Side-chain substitutions in a minibinder against cytidylate kinase

The target is cytidylate kinase from Methanothrix thermoacetophila, an enzyme that phosphorylates cytidine monophosphate. Its site is largely helical, with some strand and loop, and mixes hydrophobic and charged side chains. The binder has 89 residues in three helices. All structures and binding outcomes described here come from computation, not experiment.

Target sequence: MIITISGPPGSGTSTLARGLSEVLGVRWVNSGDLFRRIAAERGLSLKELGRLAEQGPEIDYLIDDAQRSLAKSGSGIFEGRLAGHMLDADLKIMLKTSLSVRASRIAKRENKSIEEALSEARAREECEARRYKMYYNIDINDLSIYDLIIDTGRWDERGTLSIALAAIRALK

Starting binder sequence: MTMEEKERILRLFRRMLEVSERRARENGGDPNLVRVVRMMRSLTADLEANLPTATDGEMDAYMDDFFELFGLFLYALDQAEERARRRQQ

Structure prediction before any mutation:
């Protein structure tokens, strides 16, 4: 059973993925963090990775390590902005939250003004949407591919987890 | 971010793309692998073209997108190798 969880920054994807992984006893993979986490475990910064990419086998070894950490058959929670578009999955979940709510969460987390967080979030999302359509032919705002959409401005973390679990248990 | 730092990021993307292209070929050009590799190549080419003028925020976005695509590539690679093992039994 493969479940994807997607959503913009500040929508609660990691919290839901963690909760589902814990309750279901399945692996949780964040696609965007996998390689960087392996490199960090080896004490490698982006500067060092860039240097290693010039020559030698170290990048190849890190890629092999990342693949081994992922290489398990069976069930999993796959968290990623593009995971629903790119993976075959038994359930595709999208977390939706208004820009203002997400900006407020980001502002608190990053210790900046709401105005700053809102401006940055808006600019980033416009840039992302343009790149996704232009280079990947993906309309990131097309939610029709998702089986379940949860408004995490309406539902708290516990409610979001309960709704997702009910959907998973209803799969046949 | 300095131009030197941006160039290091581009070199990393190119190296990871090179390995990904090789692995996709080794798996018979599996359609899922080819699709992700094509997206990684397009992103890398766009970064290269925009490198002199890319802002720090744009560089962060390039990195987020690339590592997302690479994680998806590794998943697709694992699935392709699993299918190949089943066919050889």
């Amino acid at each position: 059973m493969i479940i994807t969880i997607s959503g913009p920054p500040g929508s609660g994807t990691s919290t839901l993925a963690r909760g589902l992984s814990e309750v279901l006893g399945v692996r949780w993979v964040n696609s965007g963090d996998l390689f960087r986490r392996i490199a960090a475990e080896r004490g490698l910064s982006l500067k060092e990775l860039g240097r290693l990419a010039e020559q030698g086998p170290e990048i190849d070894y890190l890629i092999d390590d990342a693949q081994r950490s992922l290489a398990k058959s069976g069930s999993g929670i796959f968290e990623g902005r593009l995971a629903g578009h790119m993976l075959d999955a038994d359930l595709k979940i999208m977390l939706k939250t208004s820009l203002s709510v997400r900006a407020s969460r980001i502002a608190k987390r990053e210790n900046k003004s709401i105005e700053e967080a809102l401006s940055e979030a808006r600019a980033r999302e416009e840039c992302e949407a343009r790149r996704y359509k232009m280079y990947y032919n993906i309309d990131i705002n097309d939610l029709s591919i998702y089986d379940l959409i949860i408004d995490t401005g309406r539902w708290d973390e516990r409610g979001t987890l309960s709704i997702a679990l009910a959907a998973i248990r209803a799969l046949k | 971010m300095t131009m030197e730092e941006k160039e290091r990021i581009l070199r990393l993307f190119r190296r990871m793309l090179e390995v990904s292209e090789r692995r996709a070929r080794e798996n018979g050009g599996d359609p899922n692998l080819v699709r992700v590799v094509r997206m990684m190549r397009s992103l890398t080419a766009d970064l290269e073209a925009n490198l002199p003028t890319a802002t720090d925020g744009e560089m962060d976005a390039y990195m987020d997108d690339f590592f997302e695509l690479f994680g998806l590539f590794l998943y697709a690679l694992d699935q392709a190798e699993e299918r190949a093992r089943r066919r050889q039994q």

Each step alters the incumbent, the best design so far, and is judged against it. The first, E68D, shortens a glutamate in binder helix 3 that lies against the target's G80–L82 loop and hydrogen-bonds to S31 and the backbone of R81 and L82. Computed binding goes down, and the starting design remains the incumbent. Aspartate keeps the bonds to S31 and L82 but loses R81, suggesting that it is too short to engage the whole loop.

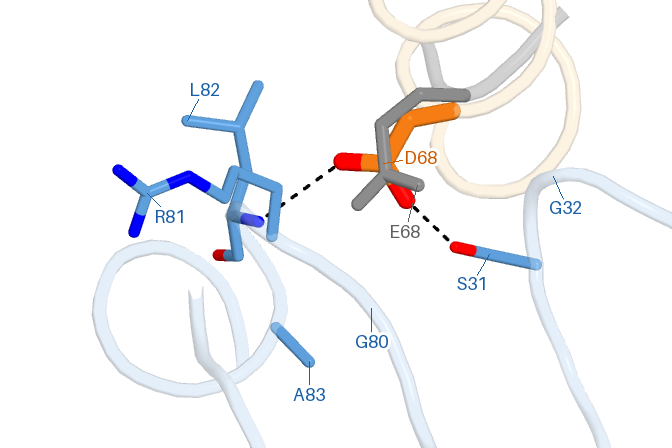
E68D beside target S31, G80, R81 and L82, with the old side chain gray, the new one orange and target residues blue. Here and below, any dashes link polar atoms that lie close in one sampled model; the text counts only contacts that most of the models share.

The second step combines V19I, at a helix 1 valine touching target I63, with A76F, at a helix 3 alanine without a steady contact. The pair is predicted to bind better and is carried forward. Isoleucine spans target I59, D60 and I63, while phenylalanine reaches M86 and L87. Both plausibly bury more hydrophobic surface, although their contributions cannot be separated.

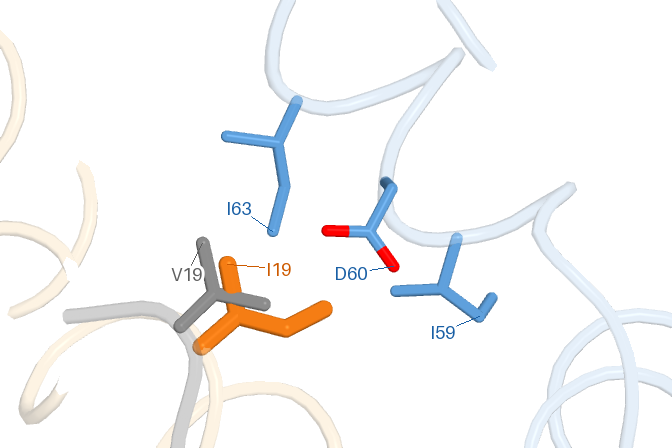
V19I with target I59, D60 and I63.

D65R reverses the charge of a helix 3 aspartate that forms a salt bridge with target R131 and lies near E128. Computed binding hardly moves, so aspartate stays. The arginine now sits close to R131, perhaps exchanging one repulsion for another.

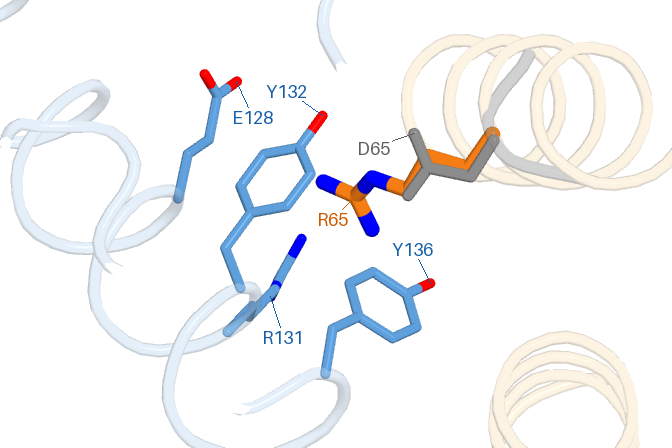
D65R with target E128 and R131.

Near the end of helix 3, R85W replaces an arginine that has no lasting contact with the target. The substitution is predicted to be tolerated but is not retained. Tryptophan finds no partner either, probably because the position lies outside the interface.

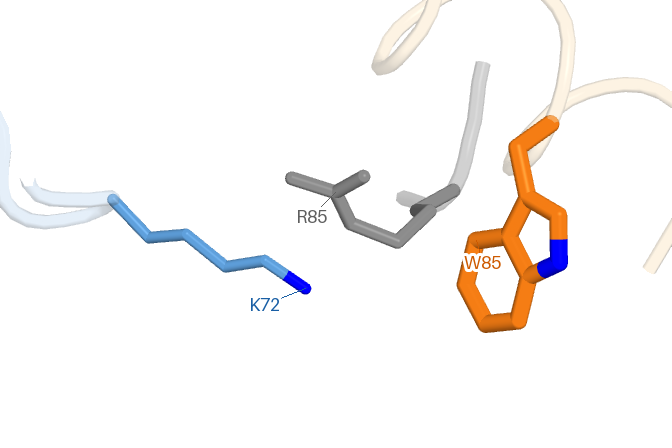
R85W with target K72.

A61E puts an acid in place of a helix 3 alanine resting on target R124. The variant is expected to bind about as well as the incumbent, which stands. Glutamate forms a salt bridge with target R131, but binder D65 already pairs with that arginine, so another partner may add little.

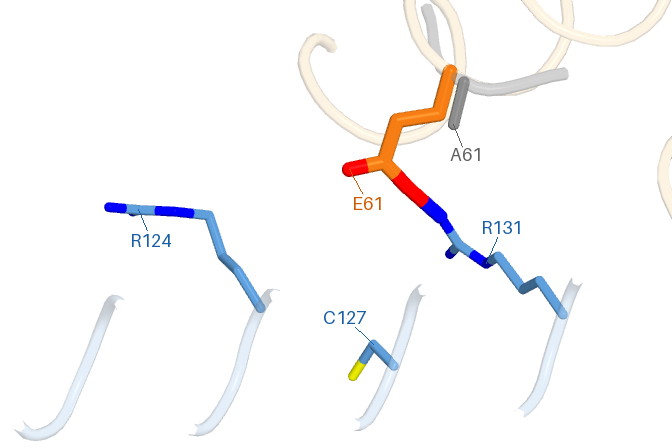
A61E with target R124 and R131.

The sixth step makes two substitutions in helix 3: F67Q, where the ring lies against target G32, F35 and R36, and G71N, where glycine only grazes S31. This design is predicted to bind more weakly and is set aside. Glutamine hydrogen-bonds to the backbone of target L34 and F35, and asparagine meets V29. Burying polar amides may cost more than these contacts repay, or position 71 may lack room; either substitution could be responsible.

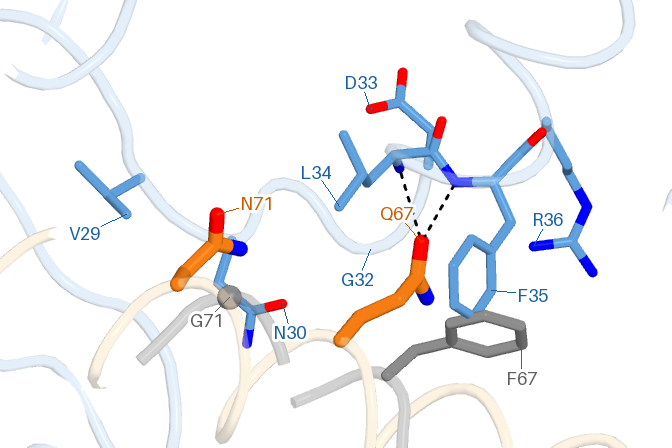
F67Q and G71N with target V29, G32, L34, F35 and R36.

I19K places a charge where the helix 1 isoleucine covers target I59, D60 and I63. Predicted binding is essentially unchanged, and isoleucine is kept. Lysine still touches I63 and forms a salt bridge with D60, while binder R15 loses its own bridge to that residue. One ion pair seems simply to replace another.

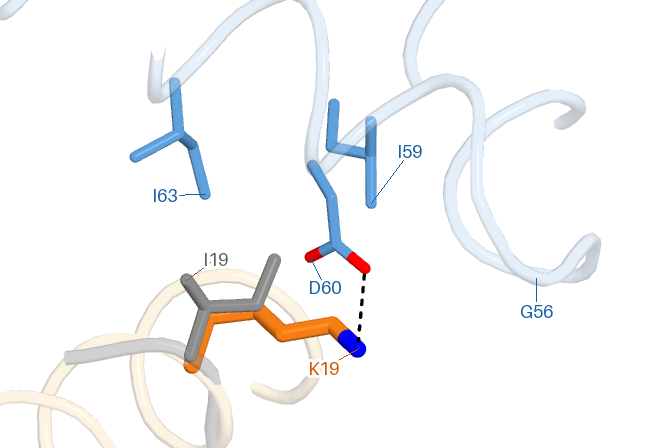
I19K with target I59, D60 and I63.

D65E lengthens the helix 3 acid that pairs with target R131 near E128. Computed binding goes up, making this the new incumbent. Glutamate keeps the salt bridge, lies against target Y132 and Y136, and hydrogen-bonds to Y136. The extra methylene probably lets it reach the tyrosines while moving its charge away from E128.

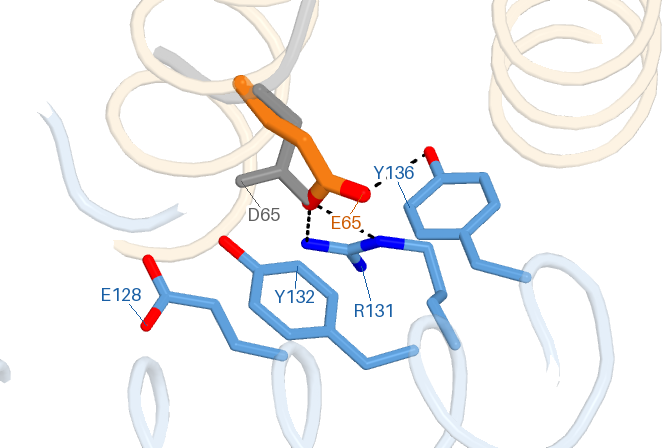
D65E with target E128, R131, Y132 and Y136.

In helix 1, R15V removes an arginine that touches target A53 and I59, hydrogen-bonds to the G56 backbone and pairs with D60. The variant is expected to be a weaker binder, though with some doubt, and arginine stays. Valine retains only the A53 contact, so the lost polar interactions are a plausible cause.

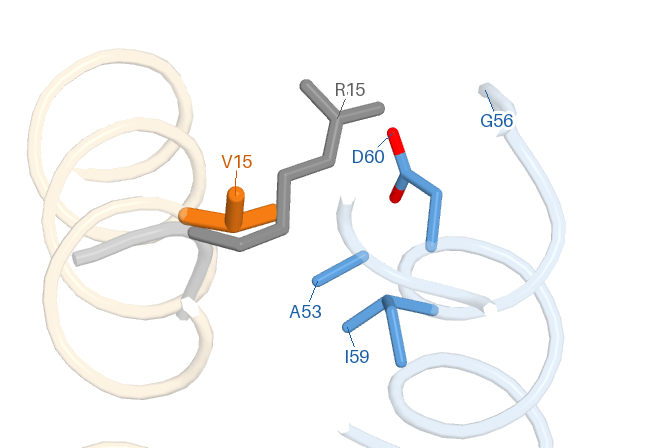
R15V with target A53, G56, I59 and D60.

The tenth step joins M39F, at a helix 2 methionine touching target M86 and Y136, with F67A, at the helix 3 ring against G32, F35 and R36. Computed binding holds level, and neither is adopted. The new phenylalanine keeps the methionine's partners, while alanine touches only F35. Either the ring at binder position 67 is dispensable or the other substitution offsets its loss.

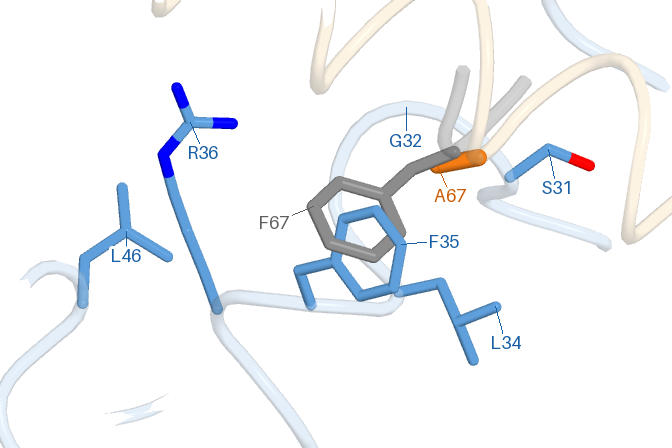
F67A with target G32, F35 and R36.

E81Q neutralizes a helix 3 glutamate that hydrogen-bonds to target Q67. The predicted effect is negligible, leaving the incumbent in place. Glutamine makes the same bond, which apparently needs no charge.

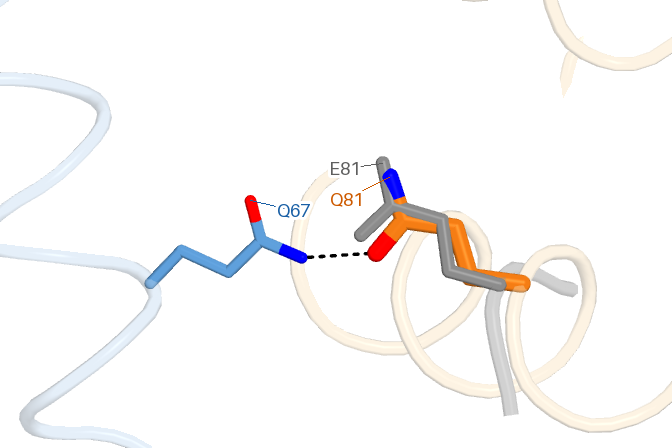
E81Q with target Q67.

Y75I exchanges a helix 3 tyrosine, in contact with target F78 and L87, for a smaller, branched residue. It is predicted to be slightly advantageous and joins the incumbent. Isoleucine touches only F78, but binder L72 now meets target S31 and binder D78 meets target L70, while binder R15 loses its salt bridge. The helix may settle a little differently, though the contacts do not clearly explain the gain.

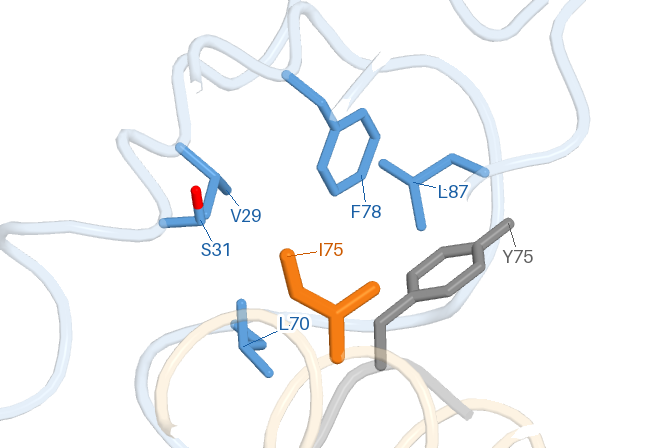
Y75I with target S31, L70, F78 and L87.

S42A removes the hydroxyl from a helix 2 serine lying against target Y135. Computed binding is much the same, and serine is retained. Alanine preserves the contact, suggesting that the hydroxyl contributes little.

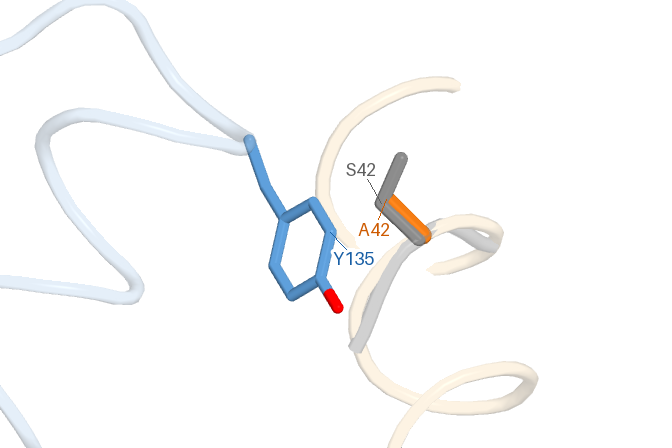
S42A with target Y135.

The fourteenth step pairs A49R, at a helix 2 alanine with no regular partner, with I75Y, which restores tyrosine where isoleucine touches target F78. The design is predicted to bind comparably and is not taken forward. Arginine hydrogen-bonds to target Y135, and tyrosine regains L87. The new bond might offset a small cost of the reversion, but the two effects are not resolved.

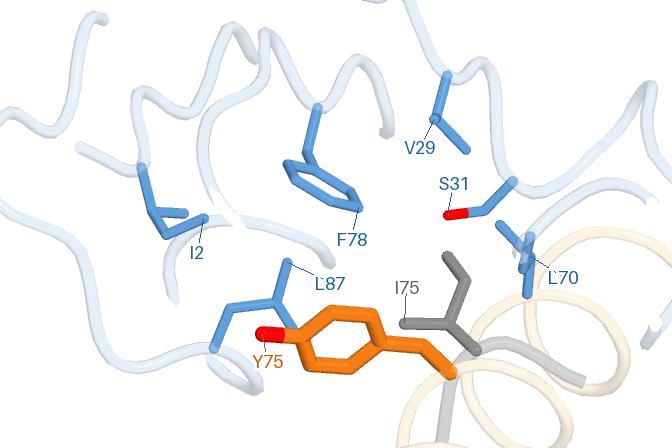
I75Y with target L70, F78 and L87.

Next, M16I alters a helix 1 methionine resting on target F35, and S42A again alters the serine beside Y135. Together they are predicted to be tolerated, without displacing the incumbent. Isoleucine only brushes target F35 and I59, while alanine keeps Y135. Close packing at binder position 16 may therefore be inessential, or a new salt bridge from binder E5 to target K47 may compensate.

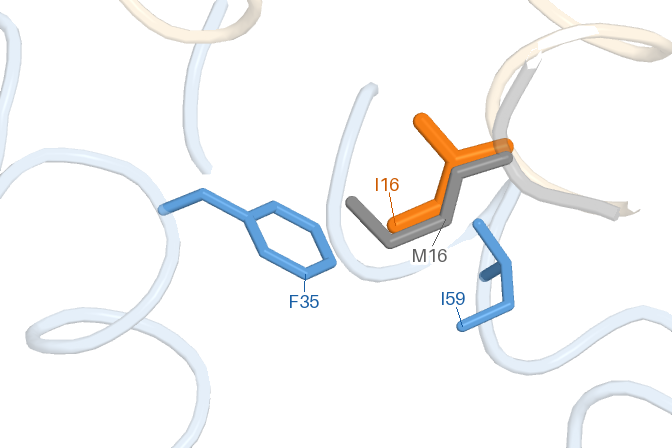
M16I with target F35 and I59.

F67Y adds a hydroxyl to the helix 3 ring, which in this incumbent contacts target F35, R36 and L46. No appreciable change in binding is computed, so phenylalanine remains. Tyrosine keeps F35 and R36 and trades L46 for G32, suggesting that the surface accepts either ring.

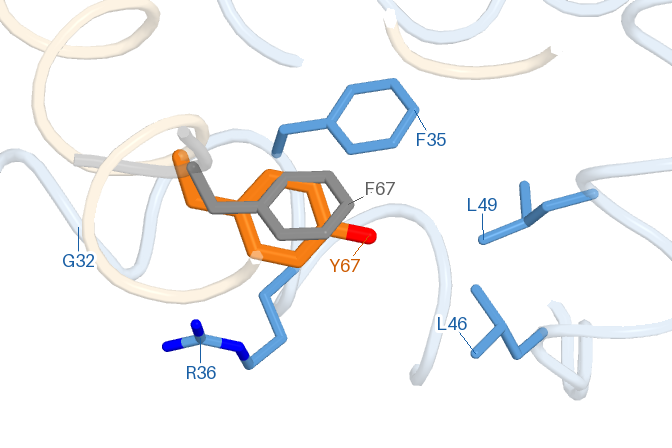
F67Y with target G32, F35, R36 and L46.

The seventeenth step combines S42A, at the serine against target Y135, with G57V, at a helix 3 glycine lacking a stable contact. Expected binding stays about level, and neither substitution is kept. Alanine again touches Y135 and valine reaches target E120, a contact probably too peripheral to matter.

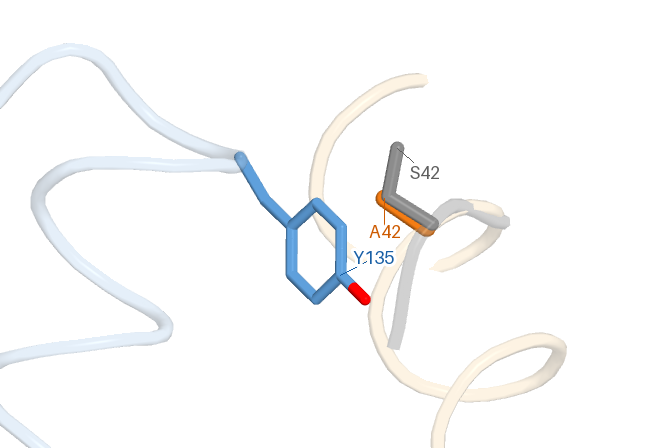
S42A shown with target Y135.

The best design overall is the incumbent from the twelfth step, carrying V19I, D65E, Y75I and A76F. It is predicted to bind far better than the starting design, and its interface is modelled with confidence.

Final binder sequence: MTMEEKERILRLFRRMLEISERRARENGGDPNLVRVVRMMRSLTADLEANLPTATDGEMDAYMDEFFELFGLFLIFLDQAEERARRRQQ

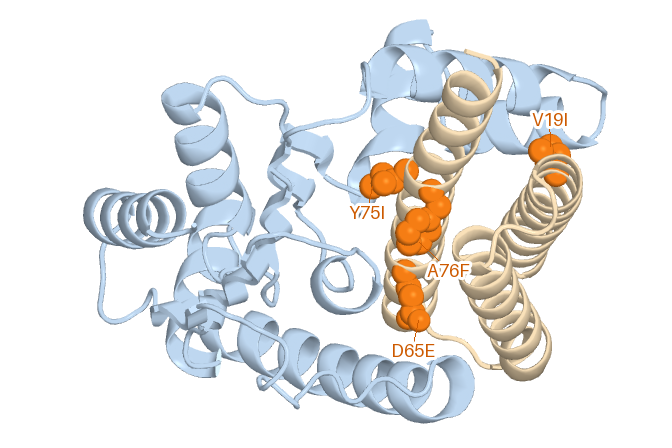
The final complex, with the target pale blue, the binder pale orange and side chains that differ from the start as orange spheres.

Against this target, the predictions favor a binder whose third helix presents both long acidic side chains and a hydrophobic face. Glutamate is preferred to aspartate at position 68, where it reaches the backbone of target R81 and L82, and at 65, where it engages R131, Y132 and Y136. Isoleucine at 75 has a slight edge over tyrosine against target F78. Phenylalanine at 76, on target M86 and L87, is favored together with isoleucine at 19, on I59 and I63. Helix 1 also supplies arginines to target E54, D60 and D64, and the arginine at 15 is probably worth keeping.

The predictions leave latitude at binder positions 42, 61, 81 and 85, and accept either phenylalanine or tyrosine at 67; an added salt bridge does not by itself raise computed binding. They argue against shortening the acid at 68, against placing polar amides at 67 and 71 together and, less certainly, against trimming position 15 to valine.